Nanobody edits against a Halomonas LysR regulator

The target is a LysR family transcriptional regulator from an unclassified Halomonas, possibly a single domain of it.

Target sequence: MTNIPTDLLRTFVTIKDLGGFTSAGELLGRSQPAISLQVKKLEEILNTKIFLRGSSLELTEDGEYLYESARNMLEINDQIIAKVKGDNVSGKVRLGIPNDFELAFLPKALRKLSRVYPNIIVEVD

Starting nanobody, numbered sequentially: QVQLVESGGALVQPGGSLRLSCAASGFISNKAVVRWYRQAPGKEREWVAGMILSRGFASYEDSVKGRFTISRDDARNTVYLQMNSLKPEDTAVYYCNVYDKREYWGQGTQVTVSS

In silico complex, binder last:
């Protein structure tokens, strides 16, 4: 039973997305040696190379499969975090609507709000 | 299905500027990654710049950092590469690349920097 730490997957995907170990370190807040070590750990877990040799950052066949699969796994990971931790931006908002004029515009505003903060619950009194 | 069309490649003097465009025909999500690559004659294709659209984060290869800027026009579904202080070694075919569930490539646009 083998687990792949998601941070190793994120590092790999970020290197490919941003074209370099240094660029990935900038986004992830890690040094280049730390980024390199994460790639080595990932290759050890999978017992395969994921980059072709040299400085081109081209992927092996296993690396191509991993890139597509890892992006899907990370998207699910990020969706889980967005729903669970996005609930900390959520909560109940009570609106006092003093007249029918403002009620006519409220649905459009709520639609925009729900796209940004899907876990906000709005109560209209 | 996304199709990518690069434009803006030209012959320019050293020290000059060009703006490359990559127009996408089709939906590109806010989770997409946009990249620019280049390939000089007889060399391997190399990554030049990339942008993670959802974060607005851009990064650049060391030799172009400070000279090139990647940007996006959401209204036009277009990504740009502003290239300043061009050098002869920047001569290459420039390719737009988008990853959004799948990888898409443009056909490339030629940039020639020569006196």
């Amino acid at each position: 039973m083998t687990n792949i730490p998601t941070d190793l997957l994120r590092t790999f995907v970020t290197i490919k997305d941003l074209g370099g170990f240094t660029s990935a370190g900038e986004l992830l807040g890690r040094s280049q040696p730390a980024i390199s070590l994460q790639v080595k750990k990932l290759e050890e877990i999978l017992n395969t190379k994921i980059f072709l040799r040299g400085s081109s950052l081209e992927l092996t066949e296993d690396g191509e499969y991993l890139y597509e699969s890892a992006r899907n796994m990370l998207e699910i990971n990020d969706q889980i975090i967005a729903k669970v931790k996005g609930d900390n931006v959520s909560g109940k908002v009570r609106l006092g609507i003093p007249n029918d004029f403002e009620l006519a515009f409220l649905p459009k505003a709520l639609r925009k709000l729900s796209r940004v903060y899907p876990n906000i619950i709005v109560e209209v009194d | 299905q996304v199709q990518l069309v690069e434009s803006g490649g030209a012959l320019v003097q050293p020290g000059g500027s060009l703006r490359l465009s990559c127009a996408a025909s089709g939906f590109i999500s806010n989770k997409a990654v946009v990249r620019w690559y280049r390939q000089a004659p007889g060399k391997e294709r190399e990554w030049v710049a990339g942008m993670i659209l959802s974060r607005g984060f851009a990064s650049y290869e060391d030799s172009v950092k400070g000279r090139f800027t990647i940007s996006r026009d959401d209204a036009r579904n277009t990504v740009y590469l502003q290239m300043n202080s061009l050098k002869p070694e920047d001569t290459a075919v420039y390719y737009c690349n988008v990853y959004d569930k799948r990888e898409y490539w443009g056909q490339g646009t030629q940039v020639t920097v020569s006196s």

All structures here are computed, so every binding effect is a prediction rather than a measurement.

1. Problem: Say what p.Tyr99Gln does to predicted affinity for the target. Solution: It lowers it. The binder's CDR3 Tyr99 rests against Tyr67 and Arg71 of a target helix, whereas the glutamine variant has no reliable pose. In this background, the ring's broad surface may be hard to spare. The starting design remains the running best.

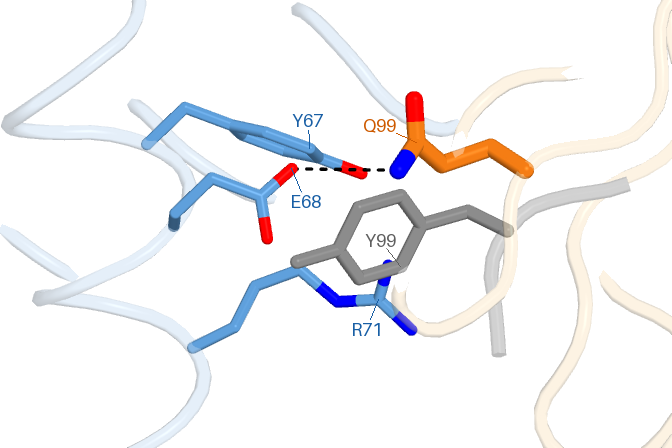
The edit p.Tyr99Gln beside target Tyr67, Glu68 and Arg71, with the old side chain gray, the new orange and target residues blue. Throughout, dashed lines are the polar contacts of just the one model drawn; the text follows the consensus of the predictions, so the two can differ.

2. Problem: Does the p.Arg55Ile variant show enhanced predicted affinity over the running best? Solution: Yes, enhanced. In CDR2, Arg55 sits near the target's Arg10, while isoleucine lies against target Leu27. Trading repulsion for hydrophobic contact plausibly explains the gain, although framework Glu44 now approaches the like-charged target Glu58. The edit is kept.

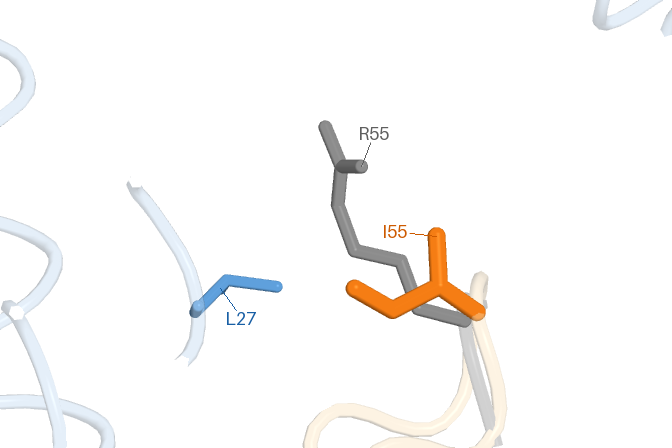
Superposed side chains for p.Arg55Ile beside target Leu27.

3. Problem: Would combining p.Phe27Arg, p.Gly50Glu and p.Phe57Asp be a predicted step backward? Solution: Yes, a large one, with no dependable pose. CDR1 Phe27 has no lasting target contact, but in CDR2, Gly50 grazes target Leu18 and Phe57 covers target Leu18, Glu26 and Leu27. Two carboxylates probably suit this largely hydrophobic patch poorly, though neither is tested alone.

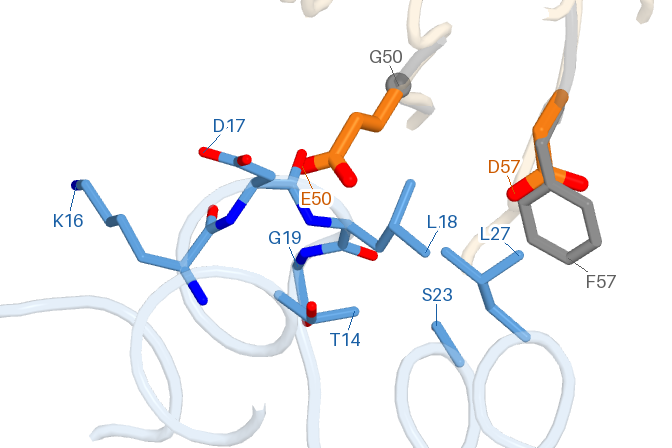
Superposed side chains for p.Phe57Asp and p.Gly50Glu near target Asp17, Leu18 and Leu27.

4. Problem: Tag the predicted binding of p.Tyr99Lys as better, worse or tied. Solution: Worse, and the model cannot place the variant with confidence. Lysine gives up the ring that lies against target Tyr67 and Arg71, and its positive charge may be unwelcome beside that arginine.

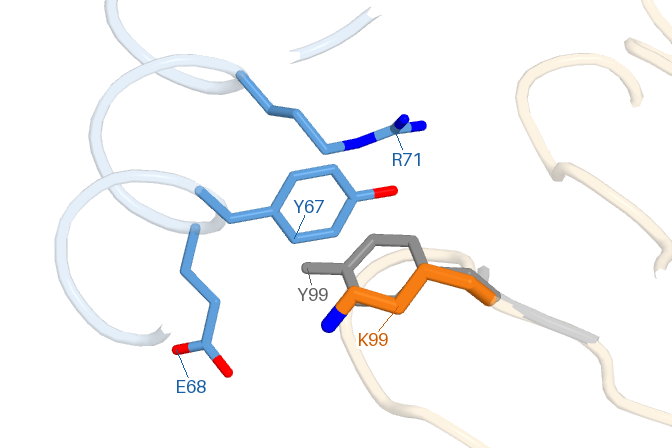
Superposed side chains for p.Tyr99Lys near target Tyr67, Glu68 and Arg71.

5. Problem: Are p.Ile28Val, p.Asn30Pro and p.Tyr99Asn together likely to strengthen binding? Solution: No, they are predicted to weaken it greatly, leaving the pose uncertain. Neither CDR1 position holds a steady target contact, though proline could reshape the loop. Asparagine may also be too short to replace Tyr99 against target Tyr67 and Arg71.

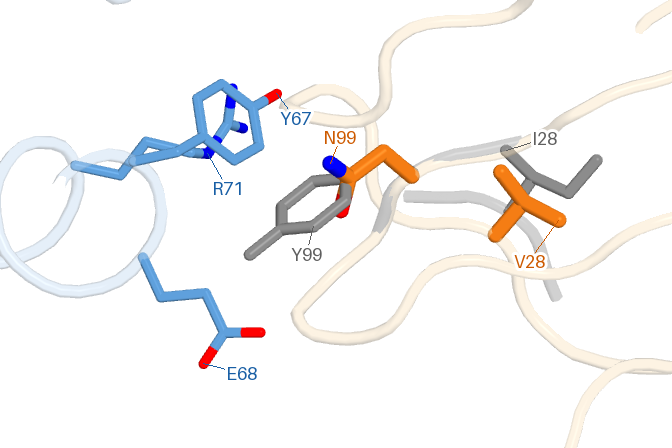
Superposed side chains for p.Tyr99Asn and p.Ile28Val, with target Tyr67, Glu68 and Arg71.

6. Problem: Is a colleague right to expect that p.Ile28Val with p.Arg35Tyr binds more poorly than the running best? Solution: Yes, predicted binding is far poorer, with no credible pose. Ile28 makes no regular contact, but CDR1 Arg35 forms a salt bridge with target Asp17 and a hydrogen bond to target Tyr67. Tyrosine cannot supply the charge, making it the likelier cause.

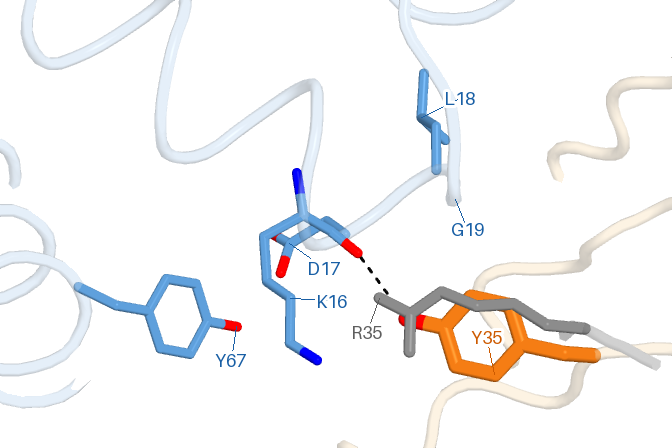
The edit p.Arg35Tyr near target Asp17 and Tyr67.

7. Problem: Say what p.Val33Tyr, p.Gly50Met and p.Ser59Tyr jointly do to predicted affinity. Solution: They lower it sharply, and no clear pose emerges. CDR1 Val33 touches target Asp17, Gly50 brushes target Leu18, and CDR2 Ser59 contacts that leucine while hydrogen bonding to target Ser23. Enlarging all three probably overcrowds a close-fitting surface.

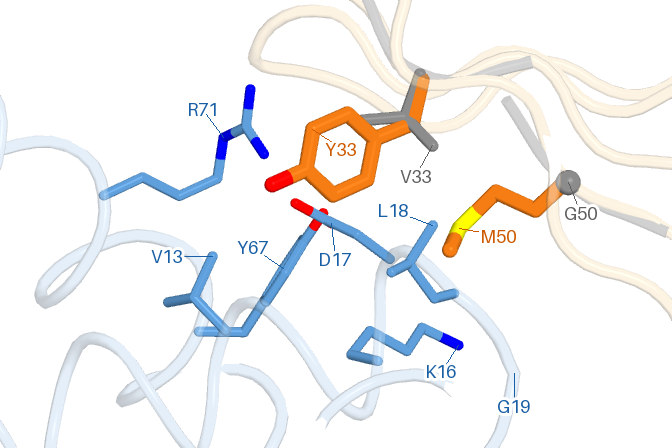
Superposed side chains for p.Val33Tyr and p.Gly50Met near target Asp17, Leu18 and Tyr67.

8. Problem: Does the variant with p.Phe57Ile and p.Tyr99Arg show enhanced predicted affinity? Solution: No, greatly diminished, with an unresolved pose. Two rings go at once, one from the target's Leu18 and Leu27 patch and one from its Tyr67 and Arg71. Isoleucine may cover too little, and the new arginine may repel target Arg71, but the effects cannot be separated.

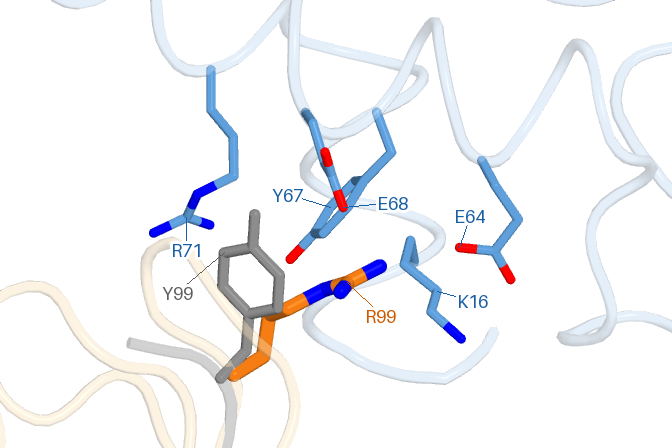
Superposed side chains for p.Tyr99Arg near target Tyr67, Glu68 and Arg71.

9. Problem: Would combining p.Lys31Arg, p.Phe57Tyr and p.Tyr99Gln be a predicted step backward? Solution: No, a step forward. CDR1 Lys31 has a salt bridge to target Glu75 and a backbone hydrogen bond to target Arg71. Arginine, with its broader charged group, keeps both and adds a bridge to target Asp78 and a bond to the Arg71 backbone. Tyr57 retains target Leu18 and Leu27 but loses Glu26. Gln99 lies against target Tyr67 and Arg71, its backbone hydrogen bonding to the latter. Since glutamine alone fares worse in trial 1, its effect apparently depends on context. All three edits are kept.

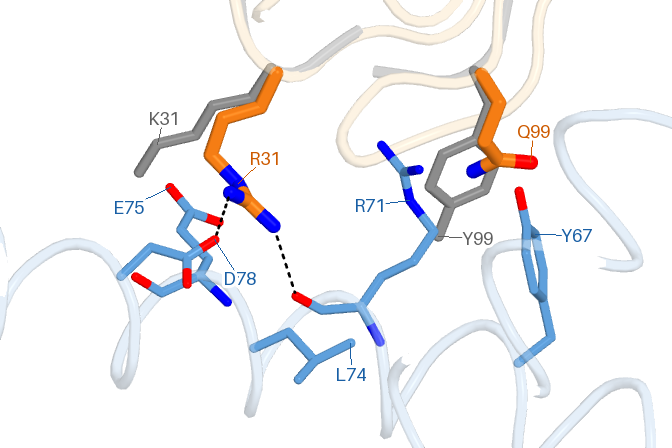
Superposed side chains for p.Lys31Arg and p.Tyr99Gln near target Tyr67, Arg71, Glu75 and Asp78.

10. Problem: Tag the predicted binding of p.Val33Asn with p.Asp100Trp as better, worse or tied. Solution: Much worse, with no trustworthy pose. Asparagine may fit less well than Val33 against target Asp17, while tryptophan adds considerable bulk where CDR3 Asp100 only skims target Arg71. Either could be responsible.

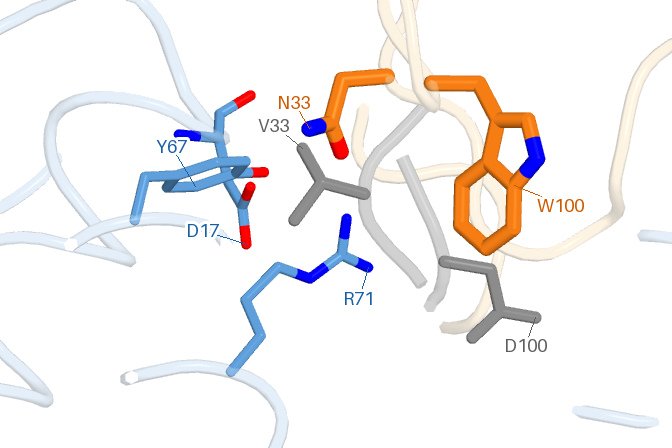
The edits p.Val33Asn and p.Asp100Trp near target Asp17, Tyr67 and Arg71.

11. Problem: Are p.Gly56Asp, p.Ser59Ala and p.Lys101Arg together likely to strengthen binding? Solution: Yes, the prediction improves. CDR2 position 56 has no steady contact before or after. Ala59 stays against target Leu18 but loses the hydrogen bond to target Ser23, and CDR3 Arg101 preserves lysine's salt bridge with target Glu75. These contacts do not explain the gain. All three edits carry forward.

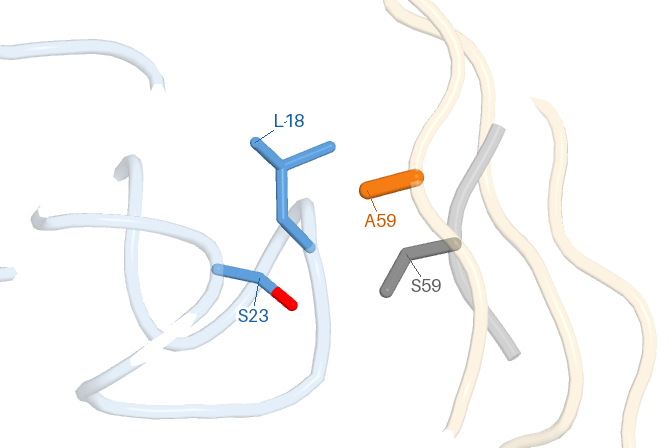
The edit p.Ser59Ala beside target Leu18 and Ser23.

12. Problem: Is a colleague right to expect poorer binding from p.Arg31Thr, p.Arg35Glu and p.Gly50Glu? Solution: Yes, far poorer in the model, which finds no convincing pose. Threonine cannot reproduce Arg31's salt bridge with target Glu75. Both new glutamates would sit near target Asp17, the partner of Arg35, probably turning attraction into repulsion.

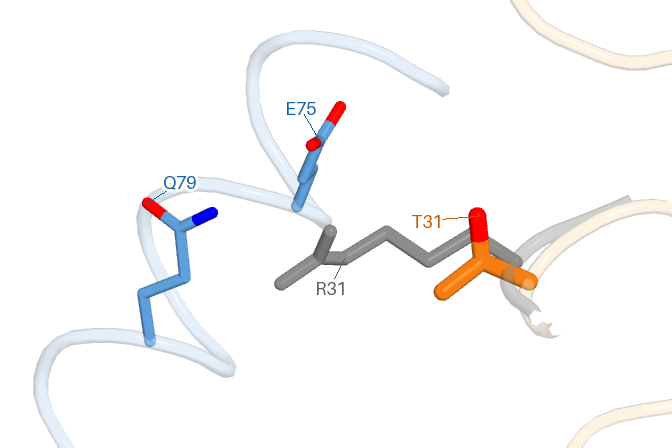
Superposed side chains for p.Arg31Thr near target Glu75 and Gln79.

13. Problem: Say what p.Arg35Tyr, p.Gln99Asn and p.Arg101Lys jointly do to predicted affinity. Solution: They lower it steeply, and the pose is in doubt. Lysine at 101 has paired with target Glu75 before, so suspicion falls more on losing Arg35's bridge to target Asp17 and on shortening Gln99 beside target Tyr67 and Arg71.

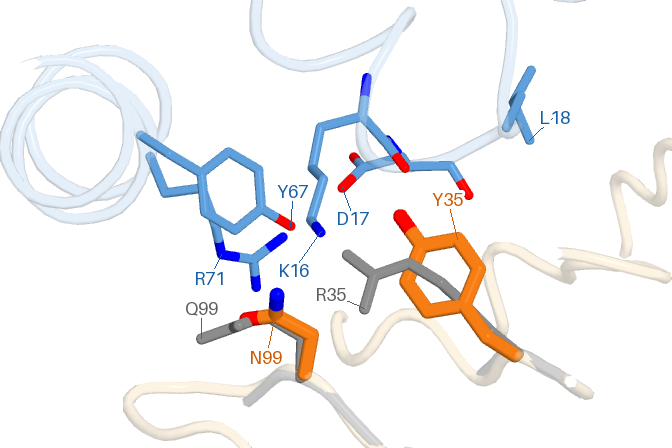
Superposed side chains for p.Arg35Tyr and p.Gln99Asn near target Asp17, Tyr67 and Arg71.

14. Problem: Does the variant with p.Arg31Lys, p.Gly50Glu and p.Tyr57Ile show enhanced predicted affinity? Solution: No, greatly diminished, without a settled pose. Lysine at 31 can pair with target Glu75, as earlier designs show. The likelier causes are an acid beside target Asp17 and Leu18, where glycine just fits, and the missing ring over target Leu18 and Leu27.

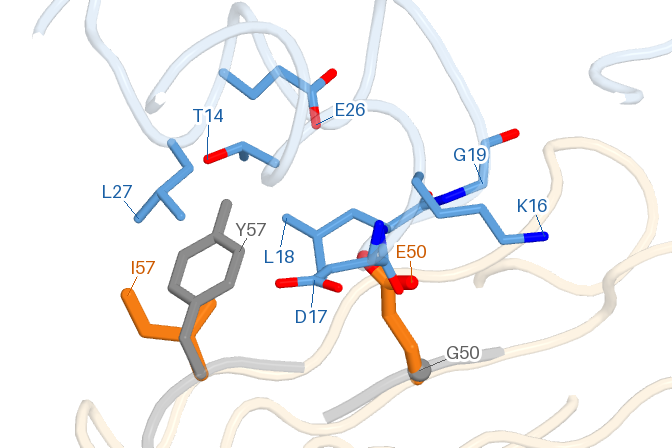
Superposed side chains for p.Tyr57Ile and p.Gly50Glu near target Asp17, Leu18 and Leu27.

15. Problem: Would p.Arg35Trp be a predicted step backward? Solution: Yes, a large one, leaving no reliable pose. This edit isolates Arg35, which pairs with the side chain of target Asp17 and hydrogen bonds to its backbone and to target Tyr67. A bulky, neutral ring presumably cannot rebuild that network, consistent with the losses when tyrosine or glutamate occupies this position.

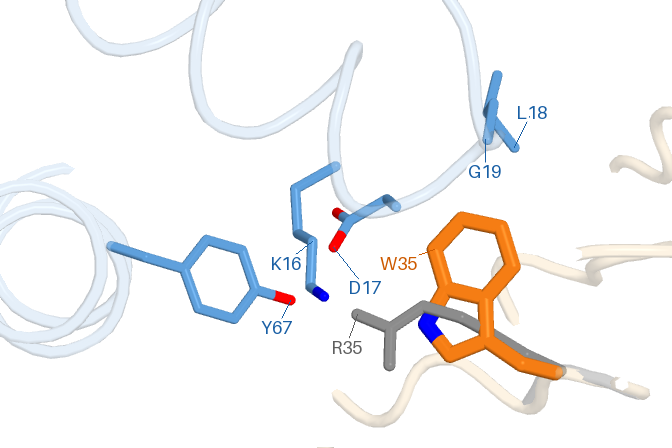
Superposed side chains for p.Arg35Trp near target Asp17 and Tyr67.

16. Problem: Tag the predicted binding of p.Asn30Asp, p.Ile52Leu and p.Ile55Thr together as better, worse or tied. Solution: Much worse. The binder shifts, and the previously unengaged position 30 forms salt bridges with target Arg111 and Arg115. In CDR2, Leu52 keeps target Leu18 but loses Asp17, while the smaller, more polar Thr55 leaves target Leu27. The new charge pairs apparently do not compensate for the disturbed packing.

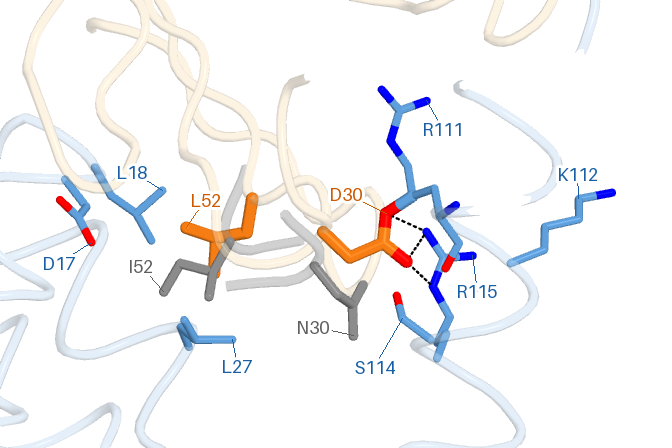
The edits p.Ile52Leu and p.Asn30Asp with target Asp17, Leu18, Arg111 and Arg115.

17. Problem: Are p.Val34Leu and p.Ser54Tyr together likely to strengthen binding? Solution: Yes, the prediction improves. CDR1 position 34 has no steady contact either way. In CDR2, Tyr54 reaches target Arg10 with a hydrogen bond that the shorter serine lacks, and elsewhere the Asp100 backbone bonds to target Arg71. Arg31 moves its salt bridge from target Glu75 to Asp78 and nears the like-charged target Arg10. The new bonds may explain the gain, though neither edit is isolated. Both are kept.

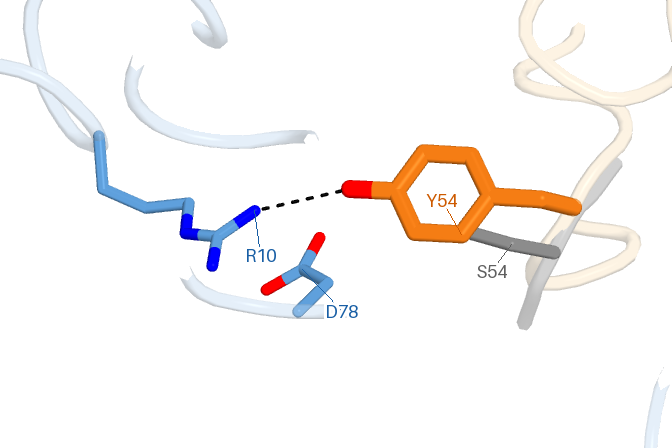
The edit p.Ser54Tyr with target Arg10 and Asp78.

The design from trial 17 is the best overall, with a confidently modeled interface and much stronger predicted binding than the start.

Final sequence: QVQLVESGGALVQPGGSLRLSCAASGFISNRAVLRWYRQAPGKEREWVAGMILYIDYAAYEDSVKGRFTISRDDARNTVYLQMNSLKPEDTAVYYCNVQDRREYWGQGTQVTVSS

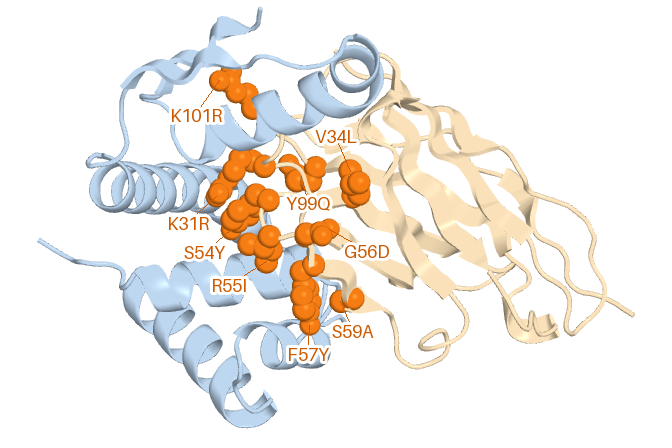
The final complex, with the target pale blue, the binder pale orange and side chains that differ from the start as orange spheres.

Against this target, the predictions favor positive charge facing its acidic residues: binder Arg35 at target Asp17, Arg31 near target Glu75 and Asp78, and framework Lys65 at target Glu26. Of these, only Arg35 is tested alone. They also favor hydrophobic cover for target Leu18 and Leu27, supplied by framework Trp47, Ile52, Ile55, an aromatic ring at 57 and a small residue at 59. Binder position 99 needs to lie against target Tyr67 and Arg71, using tyrosine or, in a suitable context, glutamine. Near target Arg10, a neutral hydrogen-bonding partner such as Tyr54 appears useful.

The predictions disfavor replacing Arg35, arginine at 55 and lysine at 99. On the weaker evidence of combined edits, they also argue against bulk or negative charge at 50, replacing Val33, asparagine or arginine at 99, and removing the ring at 57.